Our target was an SMI1/KNR4 family protein from Collinsella aerofaciens.

Target sequence: MSDVYQGLSGLPNFRCLGAADSGAITEAEAKLGLSFSKEYRSYLESCSFASVNGHELTGICKSPRLDVVGATRAERGNWPDIDPAWYVLERTGVDGIVAWQDADGIVYFSIPGSGYMVVCDSLLEYVKR

Starting nanobody, numbered sequentially along its chain: EVQLLESGGGLVQAGDSLRLSCAASGRTRSLLVMGWFRQAPGKEREFVAAIYFRLGNTYYADSVKGRFTISRDNAKNTVYLQMNSLKPEDTAIYYCAASTSFNPNTVPEKDKYNYWGQGTQVTVSS

This is the structural model for those sequences.
């Protein structure tokens, strides 16, 4: 079990679907034209999708709402100034706020009317909020 | 935290050029915007220019458009302000500022900037 998985599994209400295929992860990066953070890739290698501590993370899955490629493409249309290297980490469902992550693991919000802001430095830090 | 260090200020004649630098150190990966404000004696600190790090968009106060150019050296975490065709009214203390937030509609608002340098004096004599 990865350090990311260990951290997630220790948080409330953790649910994890089976690991994503490594080829599917690489294909998702290629489709989006970006690199996932090491932490996000490790998460996908343990869970194709997870929910934990009130968060529903994107992943590699059939659900269009939770699929990282589908979610990122959809939200790029809603956020024209978004960095093309950011992928959607969570569509929060609260006030139109979207959580994004970059290849270095930094998490950002896009907030309607307020723009973009740095939230925290990692997926694990994010889900503890 | 982030520390900002300005350099390049000085005394010049009207019509001259000057280049300001601002080096950022510390937790710089969280920065989304860097820019410049200036404050003349007896006036409020005012926006000059800024650059959005992720896409390279640049923003300028109307009073400096066409004369000033902001740019960034990504490798050095440094932004530059090239100031051409300087006028006596450009005389001010120039402050580097940085933010962990970006909204294109509020770039000129000083309250949106988290970090500030100590300033560098620019004096333009006639």
């Amino acid at each position: 079990m990865s350090d990311v998985y260990q951290g997630l599994s220790g948080l409330p209400n953790f649910r994890c679907l089976g690991a994503a295929d490594s080829g599917a992860i690489t294909e998702a990066e290629a489709k989006l034209g970006l690199s996932f953070s090491k932490e996000y890739r490790s998460y996908l290698e343990s869970c194709s999708f997870a929910s934990v501590n009130g968060h529903e993370l994107t992943g590699i899955c059939k659900s269009p709402r939770l699929d990282v490629v589908g979610a990122t493409r959809a939200e790029r249309g809603n956020w024209p100034d978004i960095d093309p290297a950011w992928y959607v980490l969570e569509r929060t469902g609260v006030d139109g706020i979207v959580a994004w992550q970059d290849a270095d693991g930094i998490v950002y919000f896009s907030i309607p009317g307020s723009g973009y802001m740095v939230v925290c430095d990692s997926l694990l830090e994010y889900v503890k909020r | 935290e982030v520390q900002l260090l300005e350099s390049g200020g000085g005394l010049v004649q009207a019509g001259d050029s000057l280049r300001l630098s601002c080096a950022a150190s510390g937790r710089t990966r969280s920065l989304l915007v860097m820019g410049w404000f200036r404050q003349a004696p007896g006036k409020e600190r005012e926006f000059v220019a800024a650059i959005y790090f992720r896409l390279g968009n640049t923003y300028y106060a109307d009073s400096v458009k066409g004369r000033f150019t902001i740019s960034r050296d990504n490798a050095k975490n440094t932004v530059y302000l090239q100031m051409n065709s300087l006028k006596p009214e450009d005389t001010a203390i120039y402050y580097c500022a940085a933010s962990t937030s970006f909204n294109p509609n509020t770039v000129p608002e000083k309250d949106k900037y988290n970090y500030w340098g100590q300033g560098t004096q620019v004096t333009v004599s006639s």

Every structure and binding outcome here was computed, not measured.

## Mutant 1: Y52E

Adding Y52E to the binder was predicted to make binding weaker. The binder's Y52, in CDR2, had hydrogen-bonded to the backbone of target D81, and with glutamate no reliable pose emerged. That target loop carries both D81 and D83, so another negative charge was probably unwelcome.

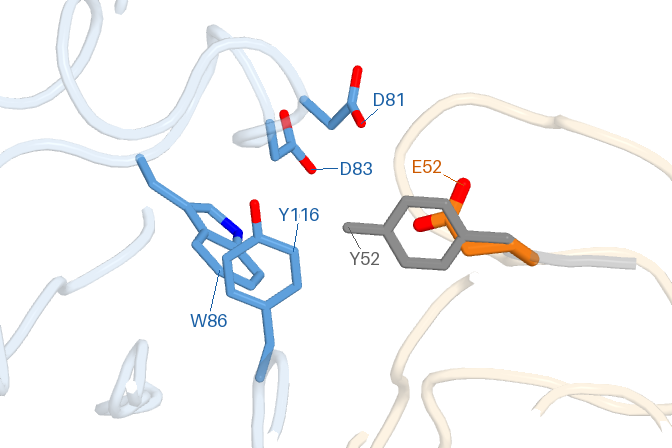
Y52E near target D81, D83, W86 and Y116, with the old side chain in gray, the new in orange and target residues in blue. Throughout, dashed lines are the polar contacts of just the one model drawn; the description keeps to bonds found in a majority of the models.

## Mutant 2: S30E

The S30E mutant bound about as strongly as the incumbent, our best design so far, in the predictions. This CDR1 position rested against target V118 with either side chain. Binder S101 picked up a contact with target M117, to no evident benefit, and we kept serine.

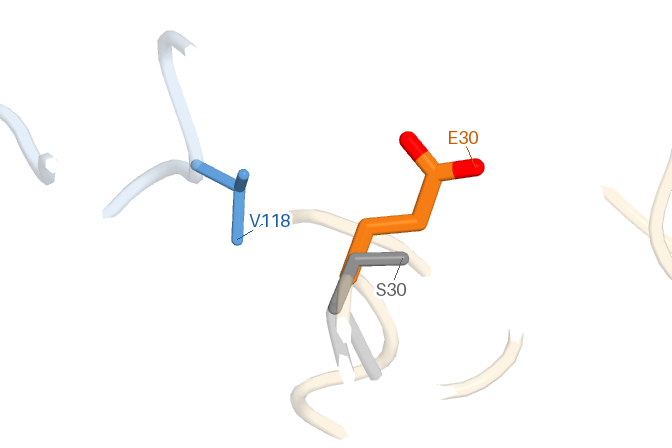
S30E beside target V118.

## Mutant 3: F102V

Swapped into the incumbent, F102V severely impaired predicted binding. In CDR3, F102 had packed against target Y116 while their backbones hydrogen-bonded, and the mutant had no dependable pose. Valine can make the same backbone bond, so the missing aromatic surface was the likelier problem.

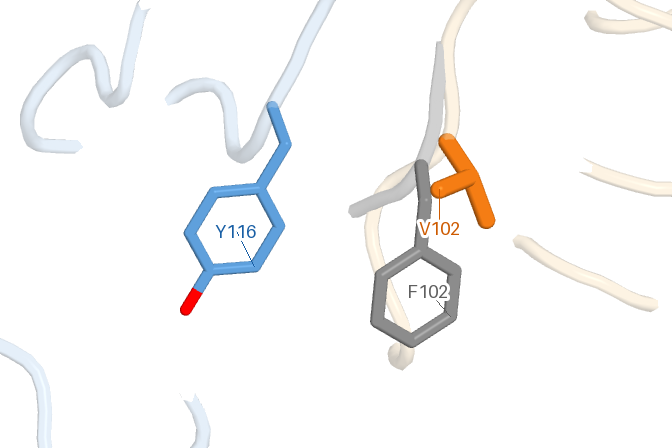
F102V beside target Y116.

## Mutant 4: N103V

Modelling N103V suggested far poorer binding. This CDR3 asparagine had hydrogen-bonded to the backbones of target G113 and S114, and lain against S114 and G115. Valine's side chain cannot form hydrogen bonds, which may explain why the mutant could not be placed with confidence.

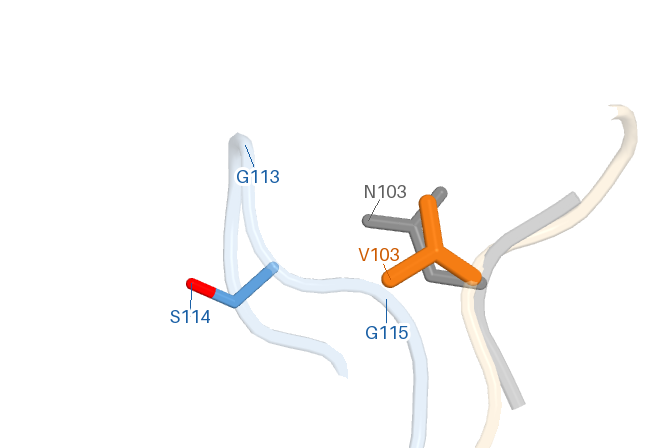
N103V at target G113, S114 and G115.

## Mutant 5: Y52W

The Y52W mutant lost predicted affinity. Tryptophan leaned on target Y116 and gave up the hydrogen bond to the backbone of target D81, while binder S101 again reached target M117. Apparently the extra packing did not repay the lost polar contact.

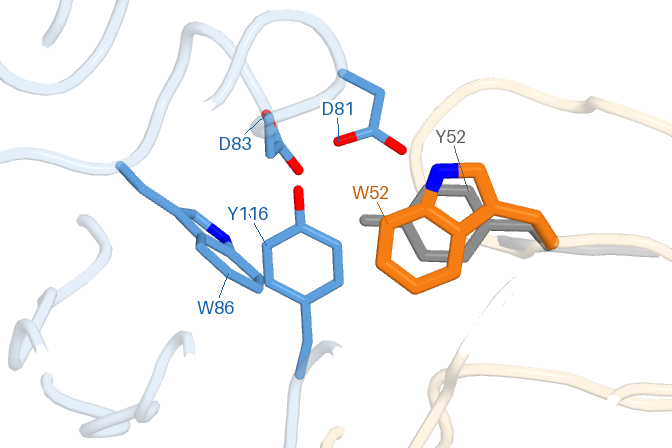
Y52W among target D81, D83, W86 and Y116.

## Mutant 6: L32E and N103Y

Adding L32E and N103Y together was expected to make binding much weaker. L32, in CDR1, had nestled among target W86, Y108, Y116, M117 and V118, and the mutant yielded no trustworthy pose. A charge in that largely hydrophobic patch could have been responsible, as could a bulky ring replacing N103 at the target backbone.

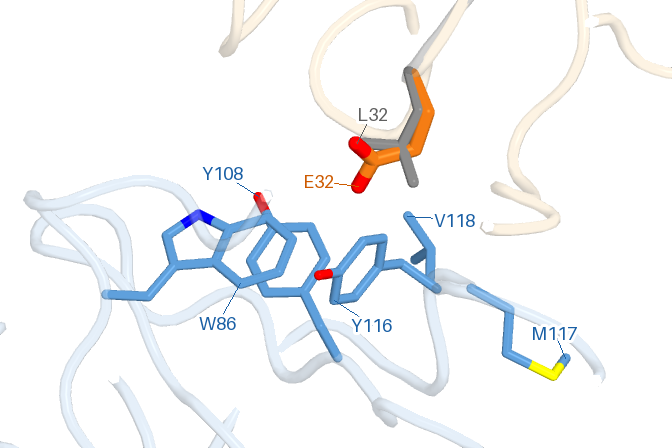
L32E, laid onto the earlier design's pose, with target W86, Y108, Y116, M117 and V118.

## Mutant 7: S30G and L32V

With S30G and L32V, computed binding was far weaker than the incumbent's. No convincing pose remained. Glycine removed the side chain beside target V118 and may have loosened CDR1, while valine shortened the reach into the aromatic patch. We could not separate the two effects.

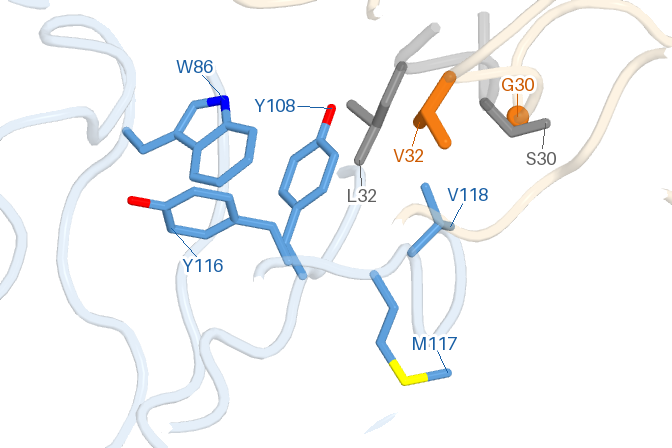
L32V and S30G with target W86, Y108, Y116, M117 and V118.

## Mutant 8: Y52R

Swapped into the incumbent, Y52R greatly boosted predicted binding. Arginine kept the hydrogen bond to the backbone of target D81. Nearby, binder L55 shifted from target D81 to D83, and binder R54 lost its packing on W86 and its hydrogen bond to Y108.

Those contacts alone hardly explained the gain. A positive charge facing the acidic loop plausibly did, which also fitted the result with glutamate. This mutant became the incumbent.

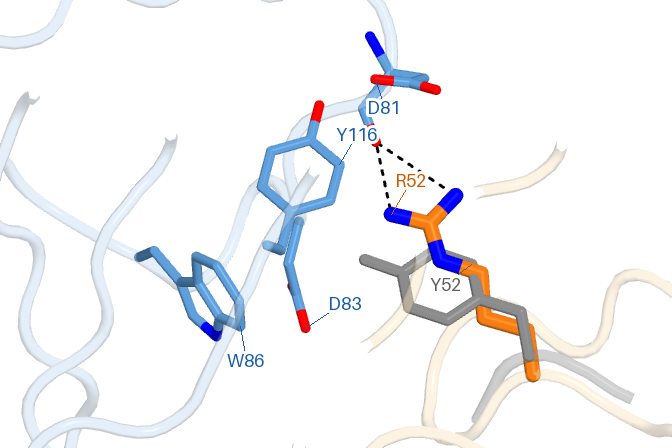
Y52R among target D81, D83, W86 and Y116.

## Mutant 9: S30R

Modelling S30R suggested better binding. Arginine still lay against target V118 and added a salt bridge to D121, which binder R27 also engaged, although binder L32 lost touch with target M117. Serine and glutamate had offered only the V118 contact, so the salt bridge was the likely benefit. We carried S30R forward alongside Y52R.

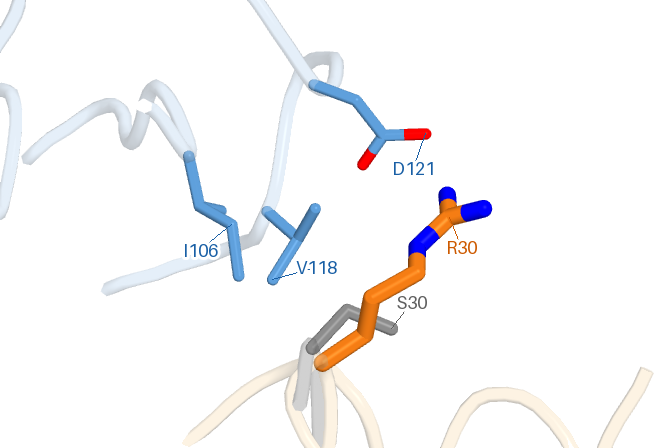
S30R near target I106, V118 and D121.

## Mutant 10: L32M

The L32M mutant lost affinity in the calculations. In the incumbent, leucine touched target W86, Y108 and Y116, and methionine kept these while also reaching M117 and V118. So the contacts did not explain the loss. Perhaps the more flexible chain cost more to hold in place.

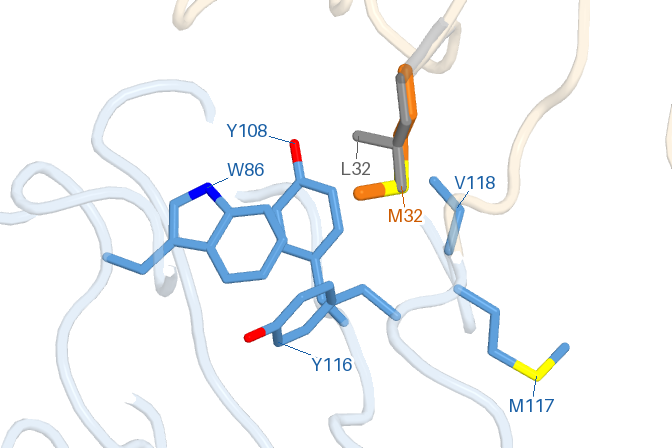
L32M among target W86, Y108, Y116, M117 and V118.

## Mutant 11: R29H and R54L

Adding R29H and R54L was predicted to make binding much weaker. In the incumbent, R29 in CDR1 formed a salt bridge with target D104, and R54 in CDR2 formed one with D83. Histidine merely packed on target I106, and leucine on D83.

Binder R52 gained a salt bridge to target D81, and binder N103 a hydrogen bond to the S114 backbone. These apparently did not offset removing two positive charges from an acidic surface, though each mutation's share was unknown.

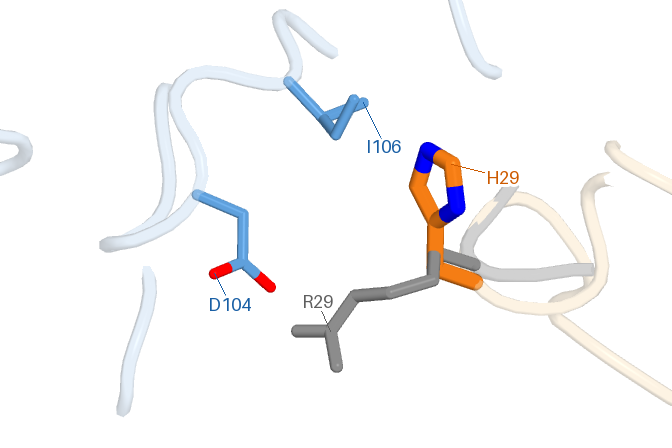
R29H near target D104 and I106.

## Mutant 12: E109D

The E109D mutant was computed to bind about as strongly as the incumbent. Neither acid at this CDR3 position made lasting contact with the target, so shortening it probably mattered little. Binder L55 lost a contact with target P84, and we left the incumbent alone.

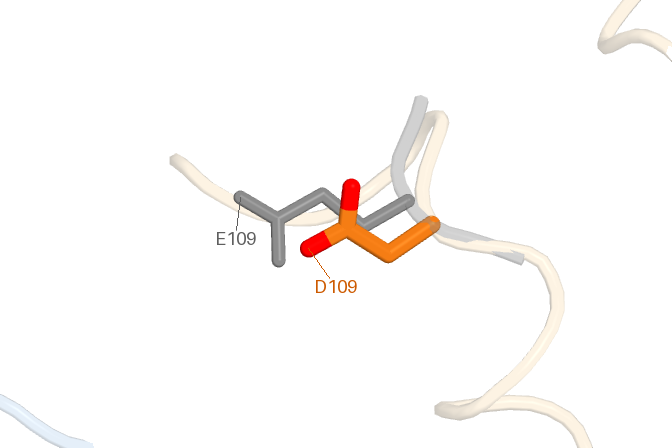
E109D, with no target residue close enough to be drawn.

## Mutant 13: R27D and R52M

Swapped in together, R27D and R52M sharply impaired modelled binding. R27, in CDR1, had been paired with target D121, and R52 with the D81 backbone. Neither replacement held a steady contact, and binder R29 also lost its salt bridge to target D104.

Binder L32 did regain target M117, and binder N103 bonded to the S114 backbone. Again we had stripped positive charge from two acidic sites at once, a plausible cause that we could not pin on either mutation.

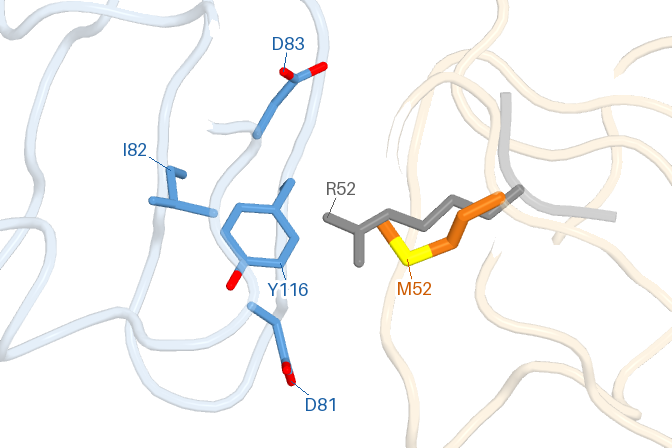
R52M near target D81, I82, D83 and Y116.

## Mutant 14: R29N and F53A

Modelling R29N with F53A suggested better binding. N29 traded the salt bridge with target D104 for a hydrogen bond and also packed on I106, while binder N103 gained the bond to the target's S114 backbone. Position 53, in CDR2, had no stable target contact before or after.

A compact polar residue may have suited position 29, or removing the phenylalanine may have let CDR2 settle. Neither mutation was tried alone, and both entered the incumbent.

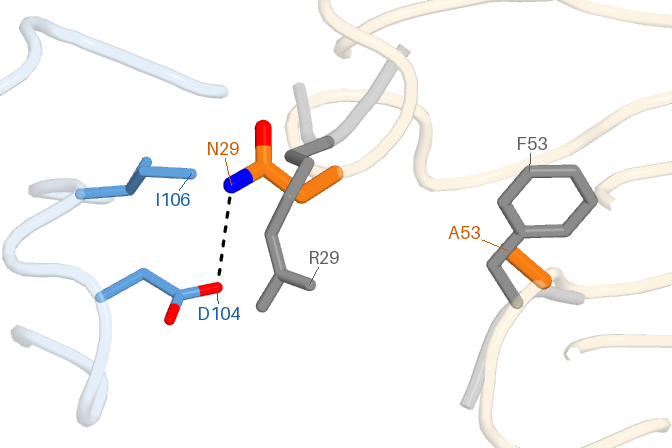
R29N and F53A, with target D104 and I106.

## Mutant 15: P104N

The P104N mutant kept roughly the same predicted affinity. The binder's P104, in CDR3, only grazed target D81, and so did asparagine. The loop seemed not to depend on proline's rigidity here, but with nothing gained we retained it.

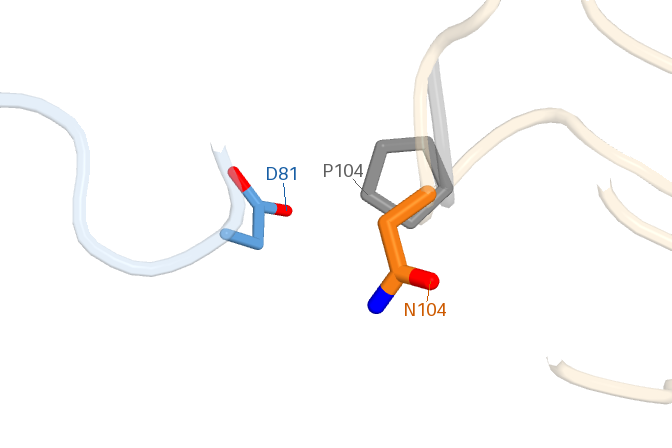
P104N near target D81.

## Mutant 16: L32Y

Adding L32Y to the binder was expected to make binding far weaker. Leucine had fitted against target W86, Y108 and Y116, whereas tyrosine left no credible pose. An aromatic residue might seem a natural partner for those rings, but it was probably too large for the space between them.

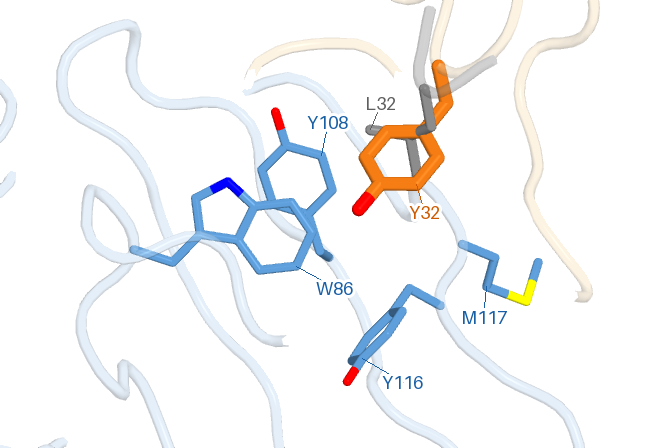
L32Y among target W86, Y108, Y116 and M117.

## Mutant 17: R52N and A53L

With R52N and A53L, predicted binding fell far below the incumbent's. N52 lost the hydrogen bond to the target's D81 backbone, and L53, like alanine, found no steady partner. Binder L55 left target D83, while binder R54 recovered its hydrogen bond to Y108. Losing arginine's reach and charge was a reasonable suspect, although added bulk at 53 could have contributed.

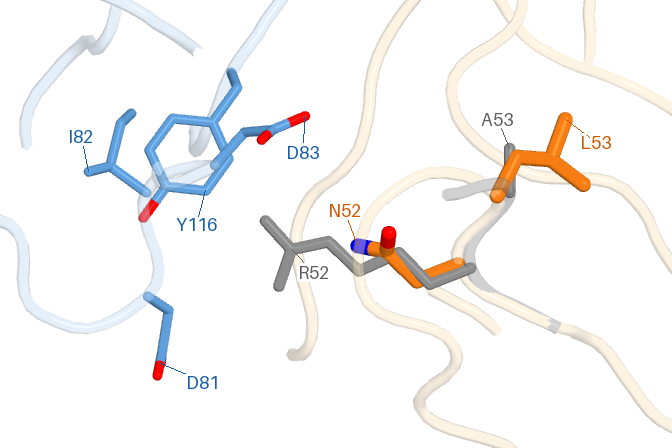
R52N and A53L, with target D81, I82, D83 and Y116.

## What the predictions favored

The best design was mutant 14, which carried R29N, S30R, Y52R and F53A. It had a confidently modelled interface and was predicted to bind far better than the starting nanobody.

Final sequence: EVQLLESGGGLVQAGDSLRLSCAASGRTNRLLVMGWFRQAPGKEREFVAAIRARLGNTYYADSVKGRFTISRDNAKNTVYLQMNSLKPEDTAIYYCAASTSFNPNTVPEKDKYNYWGQGTQVTVSS

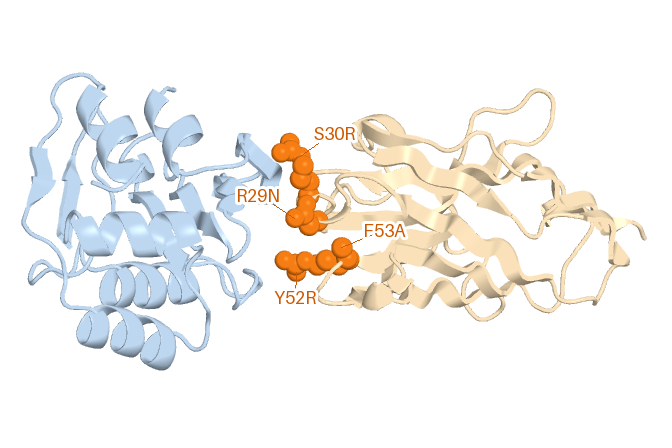
The final complex, with the target in pale blue, the binder in pale orange and side chains that differ from the start as orange spheres.

So what did this target want? At the center, the predictions favored a close fit along its strand from S114 to V118. Binder T100 and F102 paired backbone to backbone with target V118 and Y116, and S101 rested on M117. Position 102 preferred phenylalanine to valine, and 103 preferred a side chain able to hydrogen-bond to the G113 and S114 backbone. Against target W86, Y108 and Y116, leucine was the best residue tried at binder position 32.

Around that center, the predictions favored positive charge facing the target's aspartates. The clearest cases were binder R52 at the D81 loop and R30 at D121. Binder R27 and R54 also formed salt bridges, with D121 and D83, though neither was changed alone. At target D104, neutral N29 served well, at least in company with A53.

The things to avoid were glutamate or tryptophan at binder position 52, methionine or tyrosine at 32, valine at 102 or 103, and removing these arginines in pairs. The mutations at binder positions 104 and 109 made little difference, and extra contacts alone were no guarantee of better predicted binding.